The target is an ABM domain-containing protein from Nocardia, possibly a single domain of a longer chain. The site is a mostly helical surface with some adjoining strand and loop, and the binder is an antibody Fv. All structures and binding outcomes here come from computation, not measurement.

Target sequence: MSTLTLNVRFAAKPGREAELREVLQEMIEPTLAEHGCLGYELYLHPTDPSRVVLLEEWVDADALAAHFETPHLKQCAAALDDILVEPFQLRRFTEI

Starting design: VH: QVQLQESGPGLVKPSQTLSLTCTVSGYSDPELFAVNWIRQHPGKGLEWIGYIISERNTNYNPSLKSRVTISRDTSKNQFSLKLSSVTAADTAVYYCARLLVIEEYWGQGTLVTVSS VL: DVVMTQSPLSLPVTLGQPASISCRSSQSLQGSRGYNFLEWFQQRPGQSPRLLIYGASILKSGVPDRFSGSGSGTDFTLKISRVEAEDVGVYYCYQDLQLPYTFGQGTKLEIK

In silico complex, binder last:
């Protein structure tokens, strides 16, 4: 089993940019405490405040799938449904 | 579009094992697709049976835990429900579903009748 | 187990009039940030359930705004401001905070 690296892209509705950052920032501590989370880093676009990226690293697919069932993820997903202009874009990468 | 479809025998004899398959299509990363099994008795409400997140991560309703197994075959995007030692009380419509609030999908349901 | 108790179990209503359904949980469904892990599902005759409300009060996209949810902790309410013929069916509350996940008994809404 190889590690999973994720790039997750978010785009906030106009006027919801700060809220998007707060919701995602609150995910960091509880997610890093999960079994199998190796990295969970939030990056902001330097000139477009509506654009945010999470760079995530998980020990395997089982750990990532378990992440989707956590209370903190469920709560975040509910908040994002109202904040995002479109569904977030998740891309998975594997090492060569 | 993501679709879930239940399949399996509609009639099962008492004391045998009920066996159903849920086939998932249209999902971009099938390894991450957790599935719930839910049943509905005739004229009664919904009962959560359990879920499978991965091959090694399942959770079952304690009321059924001694008789139920949920498994998956990621190469075929299929999930399996097995319920052993069935009785007439297990007659129900069985659903597979994805129940994450931003990703909610249900199969159409399949009626399983337990009768001799 | 978290017991979910709905009231009433049968709800005859006149077309165009409001309807109200109560759900009470045996334990708090409120998480650390005040989010309530309480959902409302609608099951029309012959169909699979569909999500109406999540987080106790957040309307799912595509659901008519005559539906609303309220409540916190252990007491929750689903309201329909003006019942239409298409609203006939069974309504369930559901919690996914604690395993095993549990549904209410269902409330059958009928036009009288």
């Amino acid at each position: 089993m190889s590690t999973l690296t994720l790039n997750v892209r978010f785009a906030a509705k106009p006027g919801r940019e700060a809220e998007l950052r707060e919701v995602l920032q609150e995910m960091i501590e509880p997610t890093l405490a999960e079994h199998g989370c190796l990295g969970y880093e939030l990056y902001l676009h330097p000139t477009d405040p509506s654009r945010v990226v999470l760079l995530e690293e998980w020990v395997d697919a089982d750990a990532l799938a378990a992440h989707f069932e956590t209370p903190h993820l469920k709560q975040c997903a509910a908040a994002l449904d109202d904040i995002l202009v479109e569904p977030f874009q998740l891309r998975r990468f594997t090492e060569i | 579009q993501v679709q879930l479809q239940e399949s399996g025998p509609g009639l099962v004899k008492p004391s045998q094992t009920l066996s159903l398959t849920c086939t998932v299509s249209g999902y971009s990363d099938p390894e991450l697709f957790a599935v719930n099994w839910i049943r509905q008795h005739p004229g009664k409400g919904l009962e959560w049976i359990g879920y499978i997140i991965s091959e090694r991560n399942t959770n079952y309703n304690p009321s059924l835990k001694s008789r139920v197994t949920i498994s998956r075959d990621t190469s075929k995007n299929q999930f399996s429900l097995k319920l052993s030692s069935v009785t007439a009380a297990d007659t129900a419509v069985y659903y597979c579903a994805r129940l994450l609030v931003i990703e909610e999908y249900w199969g159409q349901g399949t009626l399983v009748t337990v009768s001799s | 187990d978290v017991v979910m108790t709905q009231s009433p179990l049968s709800l005859p209503v006149t077309l165009g009039q409001p309807a109200s359904i109560s759900c009470r949980s045996s334990q708090s469904l409120q998480g650390s940030r005040g989010y309530n892990f309480l959902e409302w599902f609608q099951q029309r005759p012959g169909q699979s359930p569909r999500l109406l409300i999540y987080g106790a009060s957040i309307l799912k996209s595509g659901v008519p705004d005559r539906f609303s949810g309220s409540g916190s902790g252990t007491d929750f309410t689903l309201k329909i401001s003006r019942v239409e013929a298409e609203d006939v069916g069974v309504y369930y509350c559901y919690q996914d905070l604690q395993l095993p996940y549990t549904f209410g008994q269902g409330t059958k809404l009928e036009i009288k």

Numbering is sequential along each chain. Binder residues are marked heavy or light, and unmarked residues are the target's. At the start, the heavy chain lies along the helical stretch from Ala61 to Glu69, reaches Ala77, Ala78 and Phe88, and forms salt bridges with Arg92. The light chain covers Pro71, Lys74, Gln75, Ala78, Asp81 and Glu26. Each mutant is made from the best design so far and compared with it, and only improvements are carried forward.

Heavy Ile102→Leu with light Tyr54→Trp is predicted to impair binding. Heavy Ile102 in CDR-H3 packs against Ala77 and Phe88, and the framework residue light Tyr54 rests on Ala78 and hydrogen-bonds to Asp81. Tryptophan lacks the hydroxyl that probably makes this bond, but the mutant cannot be placed reliably, so the cause is uncertain.

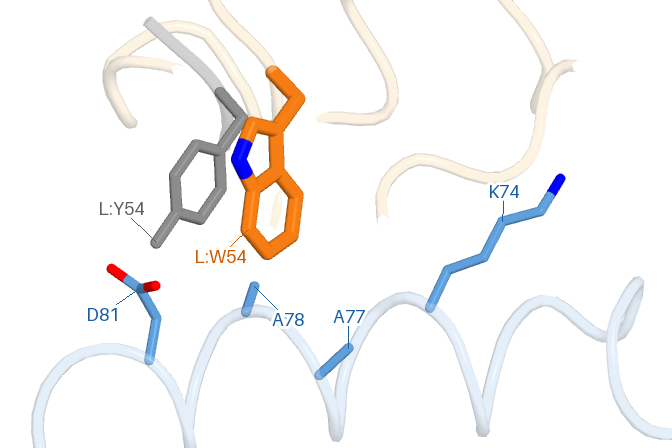
Light Tyr54→Trp near Lys74, Ala77, Ala78 and Asp81, with the old side chain gray, the new one orange and target residues blue. Each close-up shows one of several predicted models, with close polar atoms joined by dashes; the description keeps to bonds found in a majority of the models.

Light Gly31→Phe is predicted to improve binding. The CDR-L1 glycine makes no lasting contact, whereas the phenylalanine lies against Pro71, His72 and Gln75. Proline and histidine rings are good partners for an aromatic face, so filling this space plausibly explains the gain. CDR-H3 also adjusts, gaining contact with Glu69 and Lys74 and giving up Phe88. The mutation is kept.

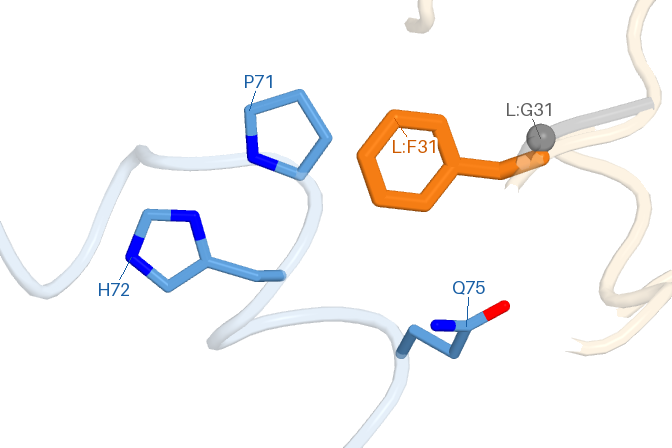
Light Gly31→Phe with Pro71, His72 and Gln75.

With heavy Asp29→Arg and heavy Leu32→Tyr, both in CDR-H1, predicted binding is reduced. Heavy Arg29 touches Leu90 but cannot replace the aspartate's salt bridge to Arg92. Heavy Tyr32 reaches Leu4 and hydrogen-bonds to Arg92, keeping Leu64 but leaving Ala61 and Phe68. Either the lost charge pair or the altered packing could be responsible.

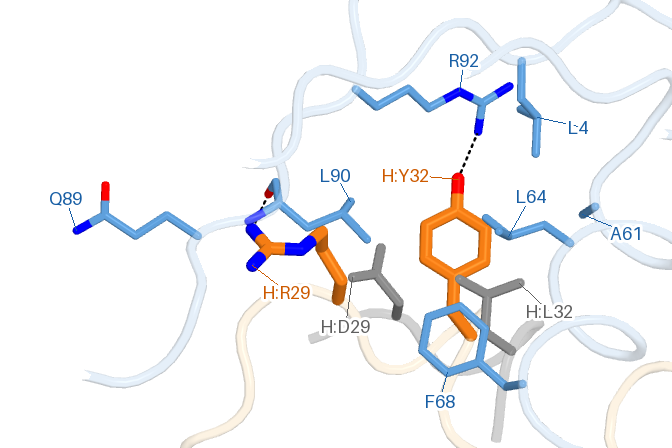
Heavy Asp29→Arg and Leu32→Tyr among Leu4, Ala61, Leu64, Phe68, Leu90 and Arg92.

Heavy Leu100→Thr together with light Phe31→His sharply reduces predicted binding. The CDR-H3 leucine packs on Lys74, while the shorter threonine only grazes Glu69. The histidine holds Pro71 but lets go of His72 and Gln75. Both side chains become smaller and more polar, and both may cost buried surface.

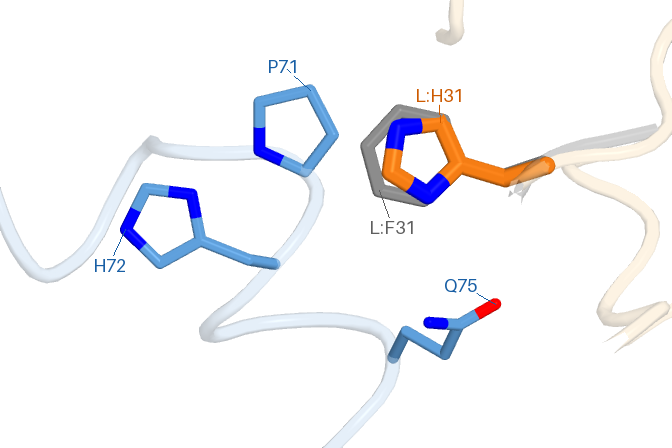
Light Phe31→His beside Pro71, His72 and Gln75.

Heavy Leu99→Ser with light Ile58→Lys is predicted to improve binding. Neither original residue holds the target steadily. The lysine, in CDR-L2, lies across Ala78 and forms a salt bridge with Asp82, while the CDR-H3 serine just brushes Glu69. The new charge pair is the likelier source of the gain, though the pairing leaves that open. Both mutations are carried forward.

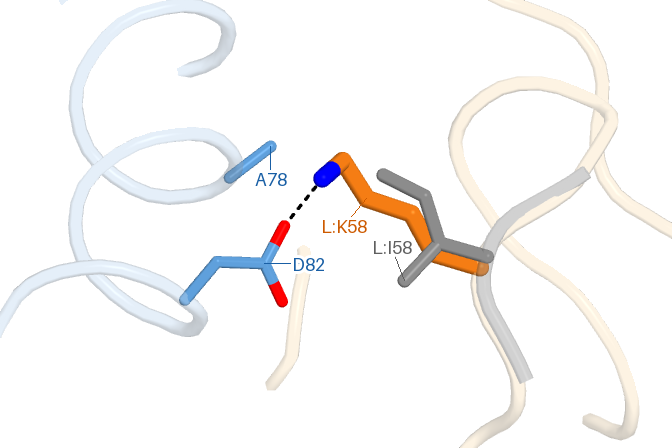
Light Ile58→Lys with Ala78 and Asp82.

For heavy Leu100→Ile with light Phe37→Trp, predicted binding is greatly reduced. In the best design so far, heavy Leu100 sits against Phe68, and light Phe37 in CDR-L1 against Pro71 and Lys74. Branching near the backbone or a larger ring might disturb this fit, but with no dependable model of the mutant complex, that is conjecture.

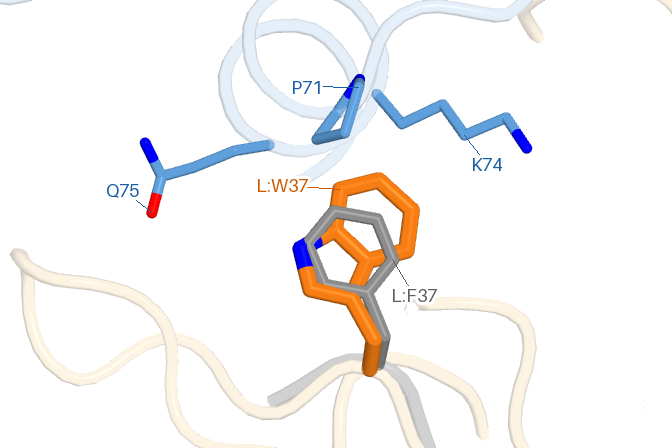
Light Phe37→Trp, overlaid on the earlier design's pose, near Pro71, Lys74 and Gln75.

Two CDR-L1 mutations, light Arg33→Met and light Tyr35→Trp, are predicted to impair binding. Methionine keeps the arginine's packing on Glu26 and Gln75 and adds Val23, but forfeits the salt bridges to Glu22 and Glu26. Tryptophan repeats the tyrosine's contacts with Gln75 and Ala78, yet light Tyr54 and light Lys58 come away from Ala78. Lost charge pairing and crowding by the larger ring are both plausible.

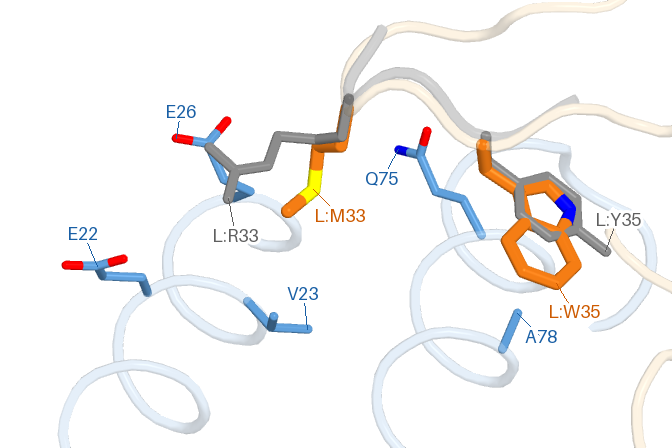
Light Arg33→Met and Tyr35→Trp with Glu22, Val23, Glu26, Gln75 and Ala78.

Heavy Ile53→Phe alone is predicted to impair binding severely. Both side chains at this CDR-H2 position touch Ala65, Ala66 and Glu69, and neighbouring heavy Ser54 merely trades packing on Asp62 for a hydrogen bond. The contacts do not explain so large a loss. A rigid ring may simply fit this alanine-lined helix face less well.

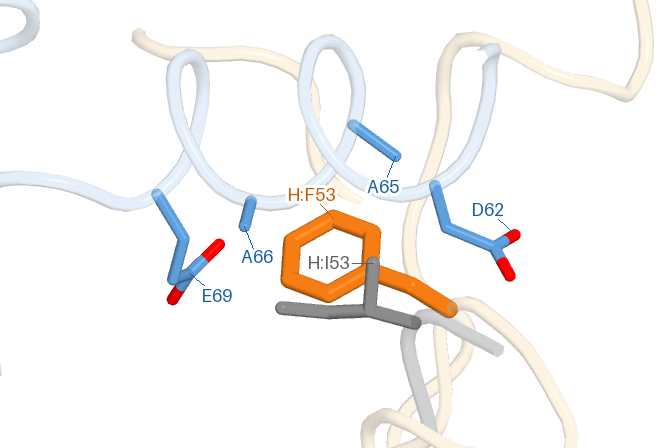
Heavy Ile53→Phe against Asp62, Ala65, Ala66 and Glu69.

Predicted binding falls steeply with heavy Asn57→Phe and light Lys58→Arg. The CDR-H2 asparagine hardly reaches Ala66, whereas the phenylalanine packs on Ala65 and Ala66. Meanwhile heavy Ile53 loses Ala66 and heavy Asp29 loses its salt bridge to Arg92. The arginine preserves the bridge to Asp82 and swaps packing on Ala78 for a hydrogen bond to its backbone. The ring may be displacing its neighbours, although the arginine cannot be cleared.

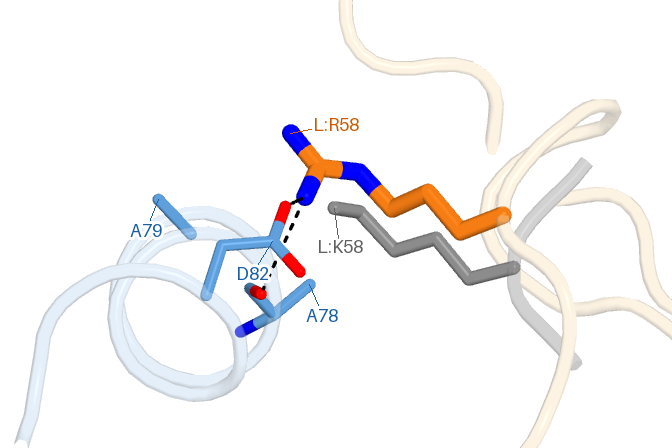
Light Lys58→Arg near Ala78, Ala79 and Asp82.

Light Ser32→Asp leaves predicted binding essentially unchanged. Either residue at this CDR-L1 position hydrogen-bonds to Gln75, and the added charge finds no partner. The serine stays.

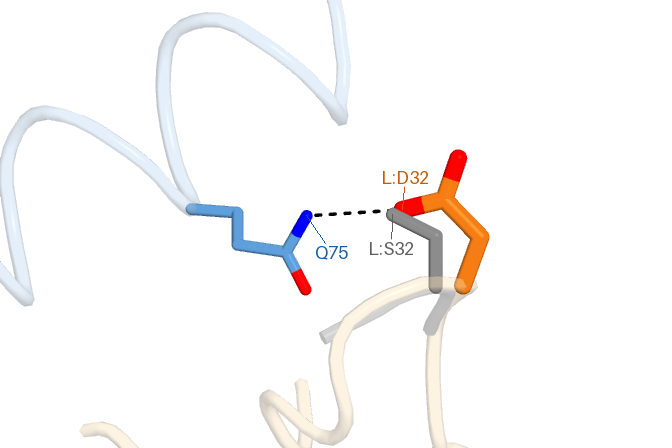
Light Ser32→Asp beside Gln75.

With heavy Ile102→Thr, predicted binding is about the same. The isoleucine now packs on Asp81, which the smaller threonine scarcely reaches. Hydrophobic contact with an acidic residue may be worth little, and the mutation is not taken up here.

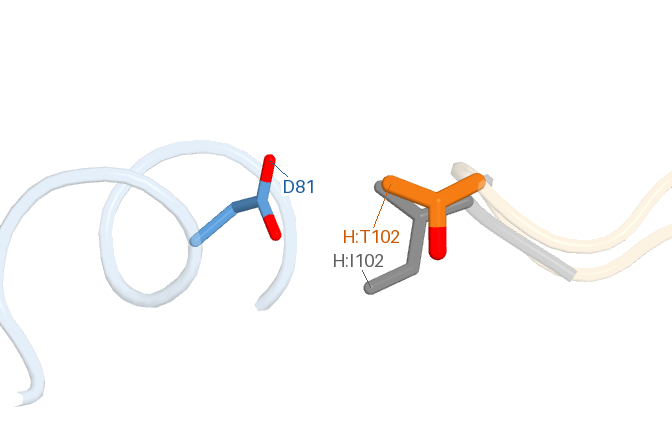
Heavy Ile102→Thr beside Asp81.

Light Leu97→Ile, in CDR-L3, is predicted to impair binding. Leucine rests on Pro71, but its isomer makes no stable contact. Heavy Val101 also moves from Lys74 and Ala78 toward Phe68, so the changed branching may matter through its effect on neighbouring loops.

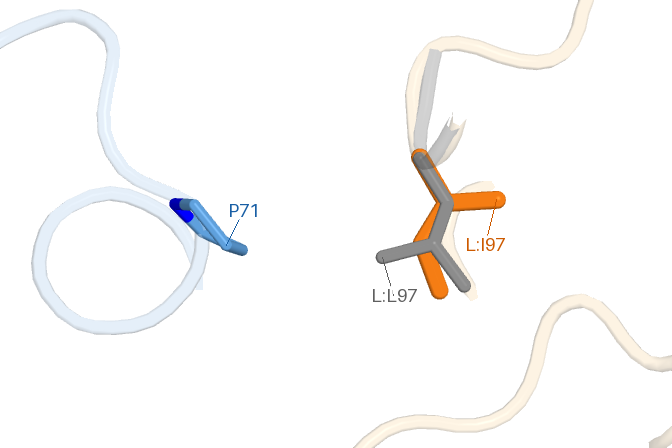
Light Leu97→Ile near Pro71.

Heavy Val101→Thr with light Tyr35→Trp causes a large drop in predicted binding. The CDR-H3 valine touches Lys74, Ala77 and Ala78, while threonine retains only Lys74, suggesting that a hydroxyl suits the alanines poorly. Light Trp35 keeps the tyrosine's contacts, but light Tyr54 and light Lys58 again lose Ala78. That recurrence hints that the tryptophan contributes too.

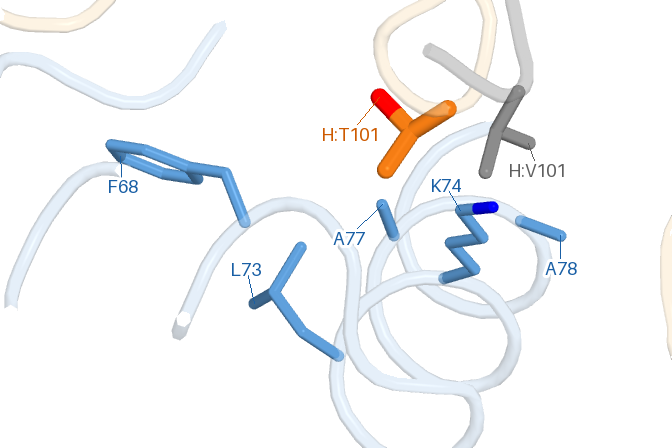
Heavy Val101→Thr with Phe68, Leu73, Lys74, Ala77 and Ala78.

Combining heavy Leu100→Lys and light Arg33→Asn is predicted to impair binding heavily. The lysine gives up the leucine's contact with Phe68 and finds no replacement. The asparagine still hydrogen-bonds to Gln75 but, being short and neutral, loses Glu22 and Glu26. Light Ser32 and light Tyr35 also lose their hydrogen bonds to Gln75, so the loop's whole grip appears to loosen.

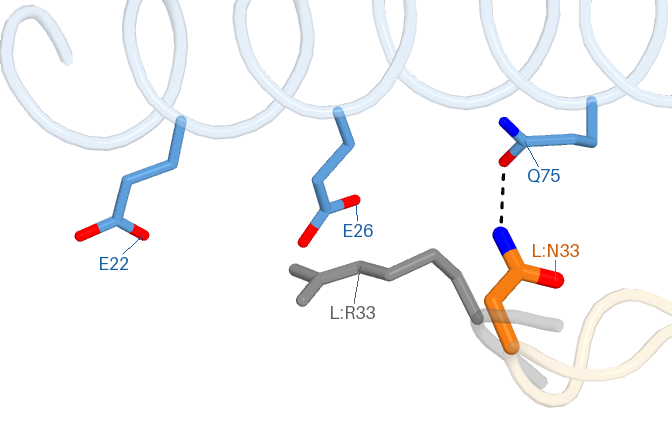
Light Arg33→Asn with Glu22, Glu26 and Gln75.

With light Phe31→Ser and light Tyr101→Arg, predicted binding is much reduced. Serine offers Gln75 a hydrogen bond in place of the ring's packing on Pro71, His72 and Gln75. The CDR-L3 tyrosine only skims Glu69 and Lys74, and the arginine puts a positive charge close to the positive Lys74. Lost packing and repulsion are both candidates.

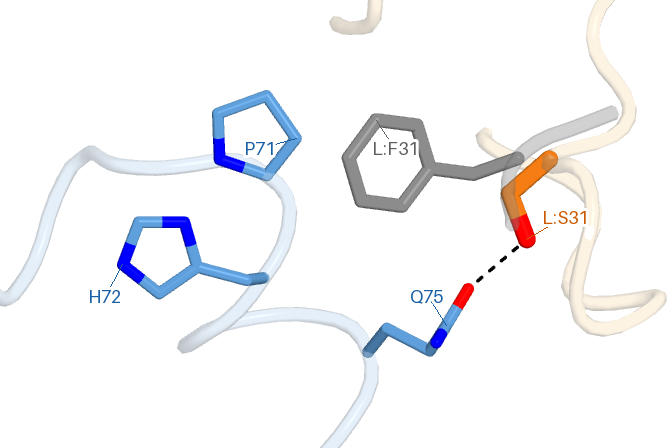
Light Phe31→Ser near Pro71, His72 and Gln75.

Heavy Val101→Leu with light Tyr101→Arg is predicted to improve binding. Where valine touches Lys74, Ala77 and Ala78, the longer leucine reaches into a hydrophobic pocket formed by Phe68, Leu73, Ala77 and Phe88. Light Arg101 still sits near Lys74, so the leucine is the more likely benefit. Since the arginine is tolerated here, the previous mutant probably suffered mainly from losing light Phe31. Both mutations are kept.

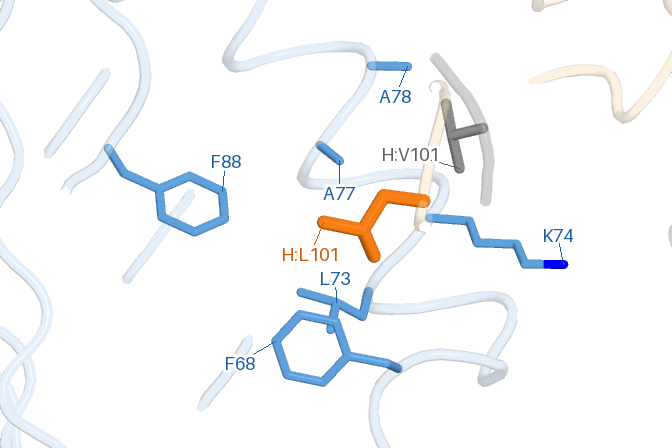
Heavy Val101→Leu among Phe68, Leu73, Lys74, Ala77, Ala78 and Phe88.

Light Lys58→Phe reduces predicted binding. The salt bridge to Asp82 and the packing on Ala78 disappear, and the ring, like the original isoleucine, finds no steady partner. This single mutation supports the idea that the lysine itself is useful.

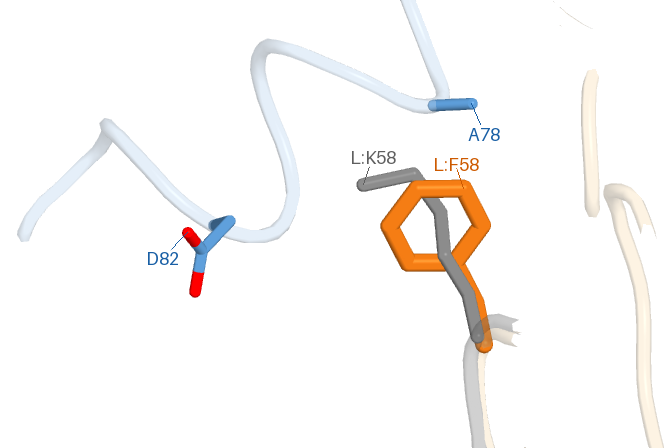
Light Lys58→Phe near Ala78 and Asp82.

With heavy Leu100→Tyr and heavy Ile102→Thr, predicted binding is improved. Tyrosine takes over the leucine's contact with Phe68, perhaps with better ring-to-ring packing. Threonine keeps the isoleucine's contacts with Ala77 and Ala78 and turns packing on Asp81 into a hydrogen bond. The threonine alone made little difference earlier, which points toward the tyrosine, but it lacked this bond then, so both may help. Both are retained.

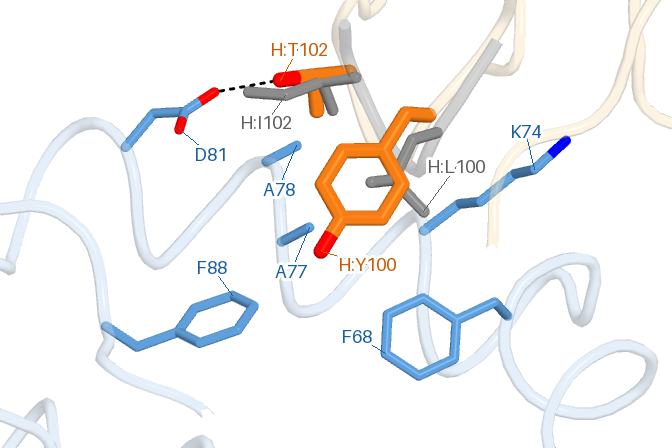
Heavy Leu100→Tyr and Ile102→Thr with Phe68, Lys74, Ala77, Ala78, Asp81 and Phe88.

This mutant is the best design overall, with a confidently modelled interface and far better predicted binding than the start. It carries heavy Leu99→Ser, Leu100→Tyr, Val101→Leu and Ile102→Thr, and light Gly31→Phe, Ile58→Lys and Tyr101→Arg.

Final design: VH: QVQLQESGPGLVKPSQTLSLTCTVSGYSDPELFAVNWIRQHPGKGLEWIGYIISERNTNYNPSLKSRVTISRDTSKNQFSLKLSSVTAADTAVYYCARSYLTEEYWGQGTLVTVSS VL: DVVMTQSPLSLPVTLGQPASISCRSSQSLQFSRGYNFLEWFQQRPGQSPRLLIYGASKLKSGVPDRFSGSGSGTDFTLKISRVEAEDVGVYYCYQDLQLPRTFGQGTKLEIK

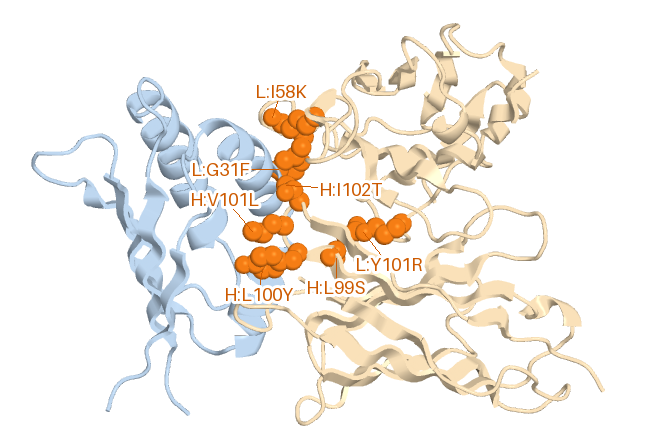
The final complex, with the target pale blue, the binder pale orange and side chains that differ from the start as orange spheres.

Against this target, the predictions favor a hydrophobic centre with charged and polar partners around it. The centre wants leucine at heavy 101 in the pocket of Phe68, Leu73, Ala77 and Phe88, with heavy Tyr100 and heavy Leu32 against Phe68 and the compact heavy Ile53 on Ala65. Around Pro71 and Gln75, the models favor aromatic rings at light 31, 35 and 37. At the rim, light Arg33 pairs with Glu26, light Lys58 with Asp82 and light Asp96 with Lys74, while heavy Thr102 and light Tyr54 hydrogen-bond to Asp81.

The predictions argue most directly against phenylalanine at heavy 53 or light 58, and isoleucine at light 97. With less certainty, because the mutations came in pairs, they disfavor removing the charge at light 33, small or polar replacements for light Phe31, threonine at heavy 100 or 101, lysine or isoleucine at heavy 100, and tryptophan at light 35, 37 or 54. Added bulk is favored where it reaches unfilled hydrophobic surface, and seldom where a side chain already fits.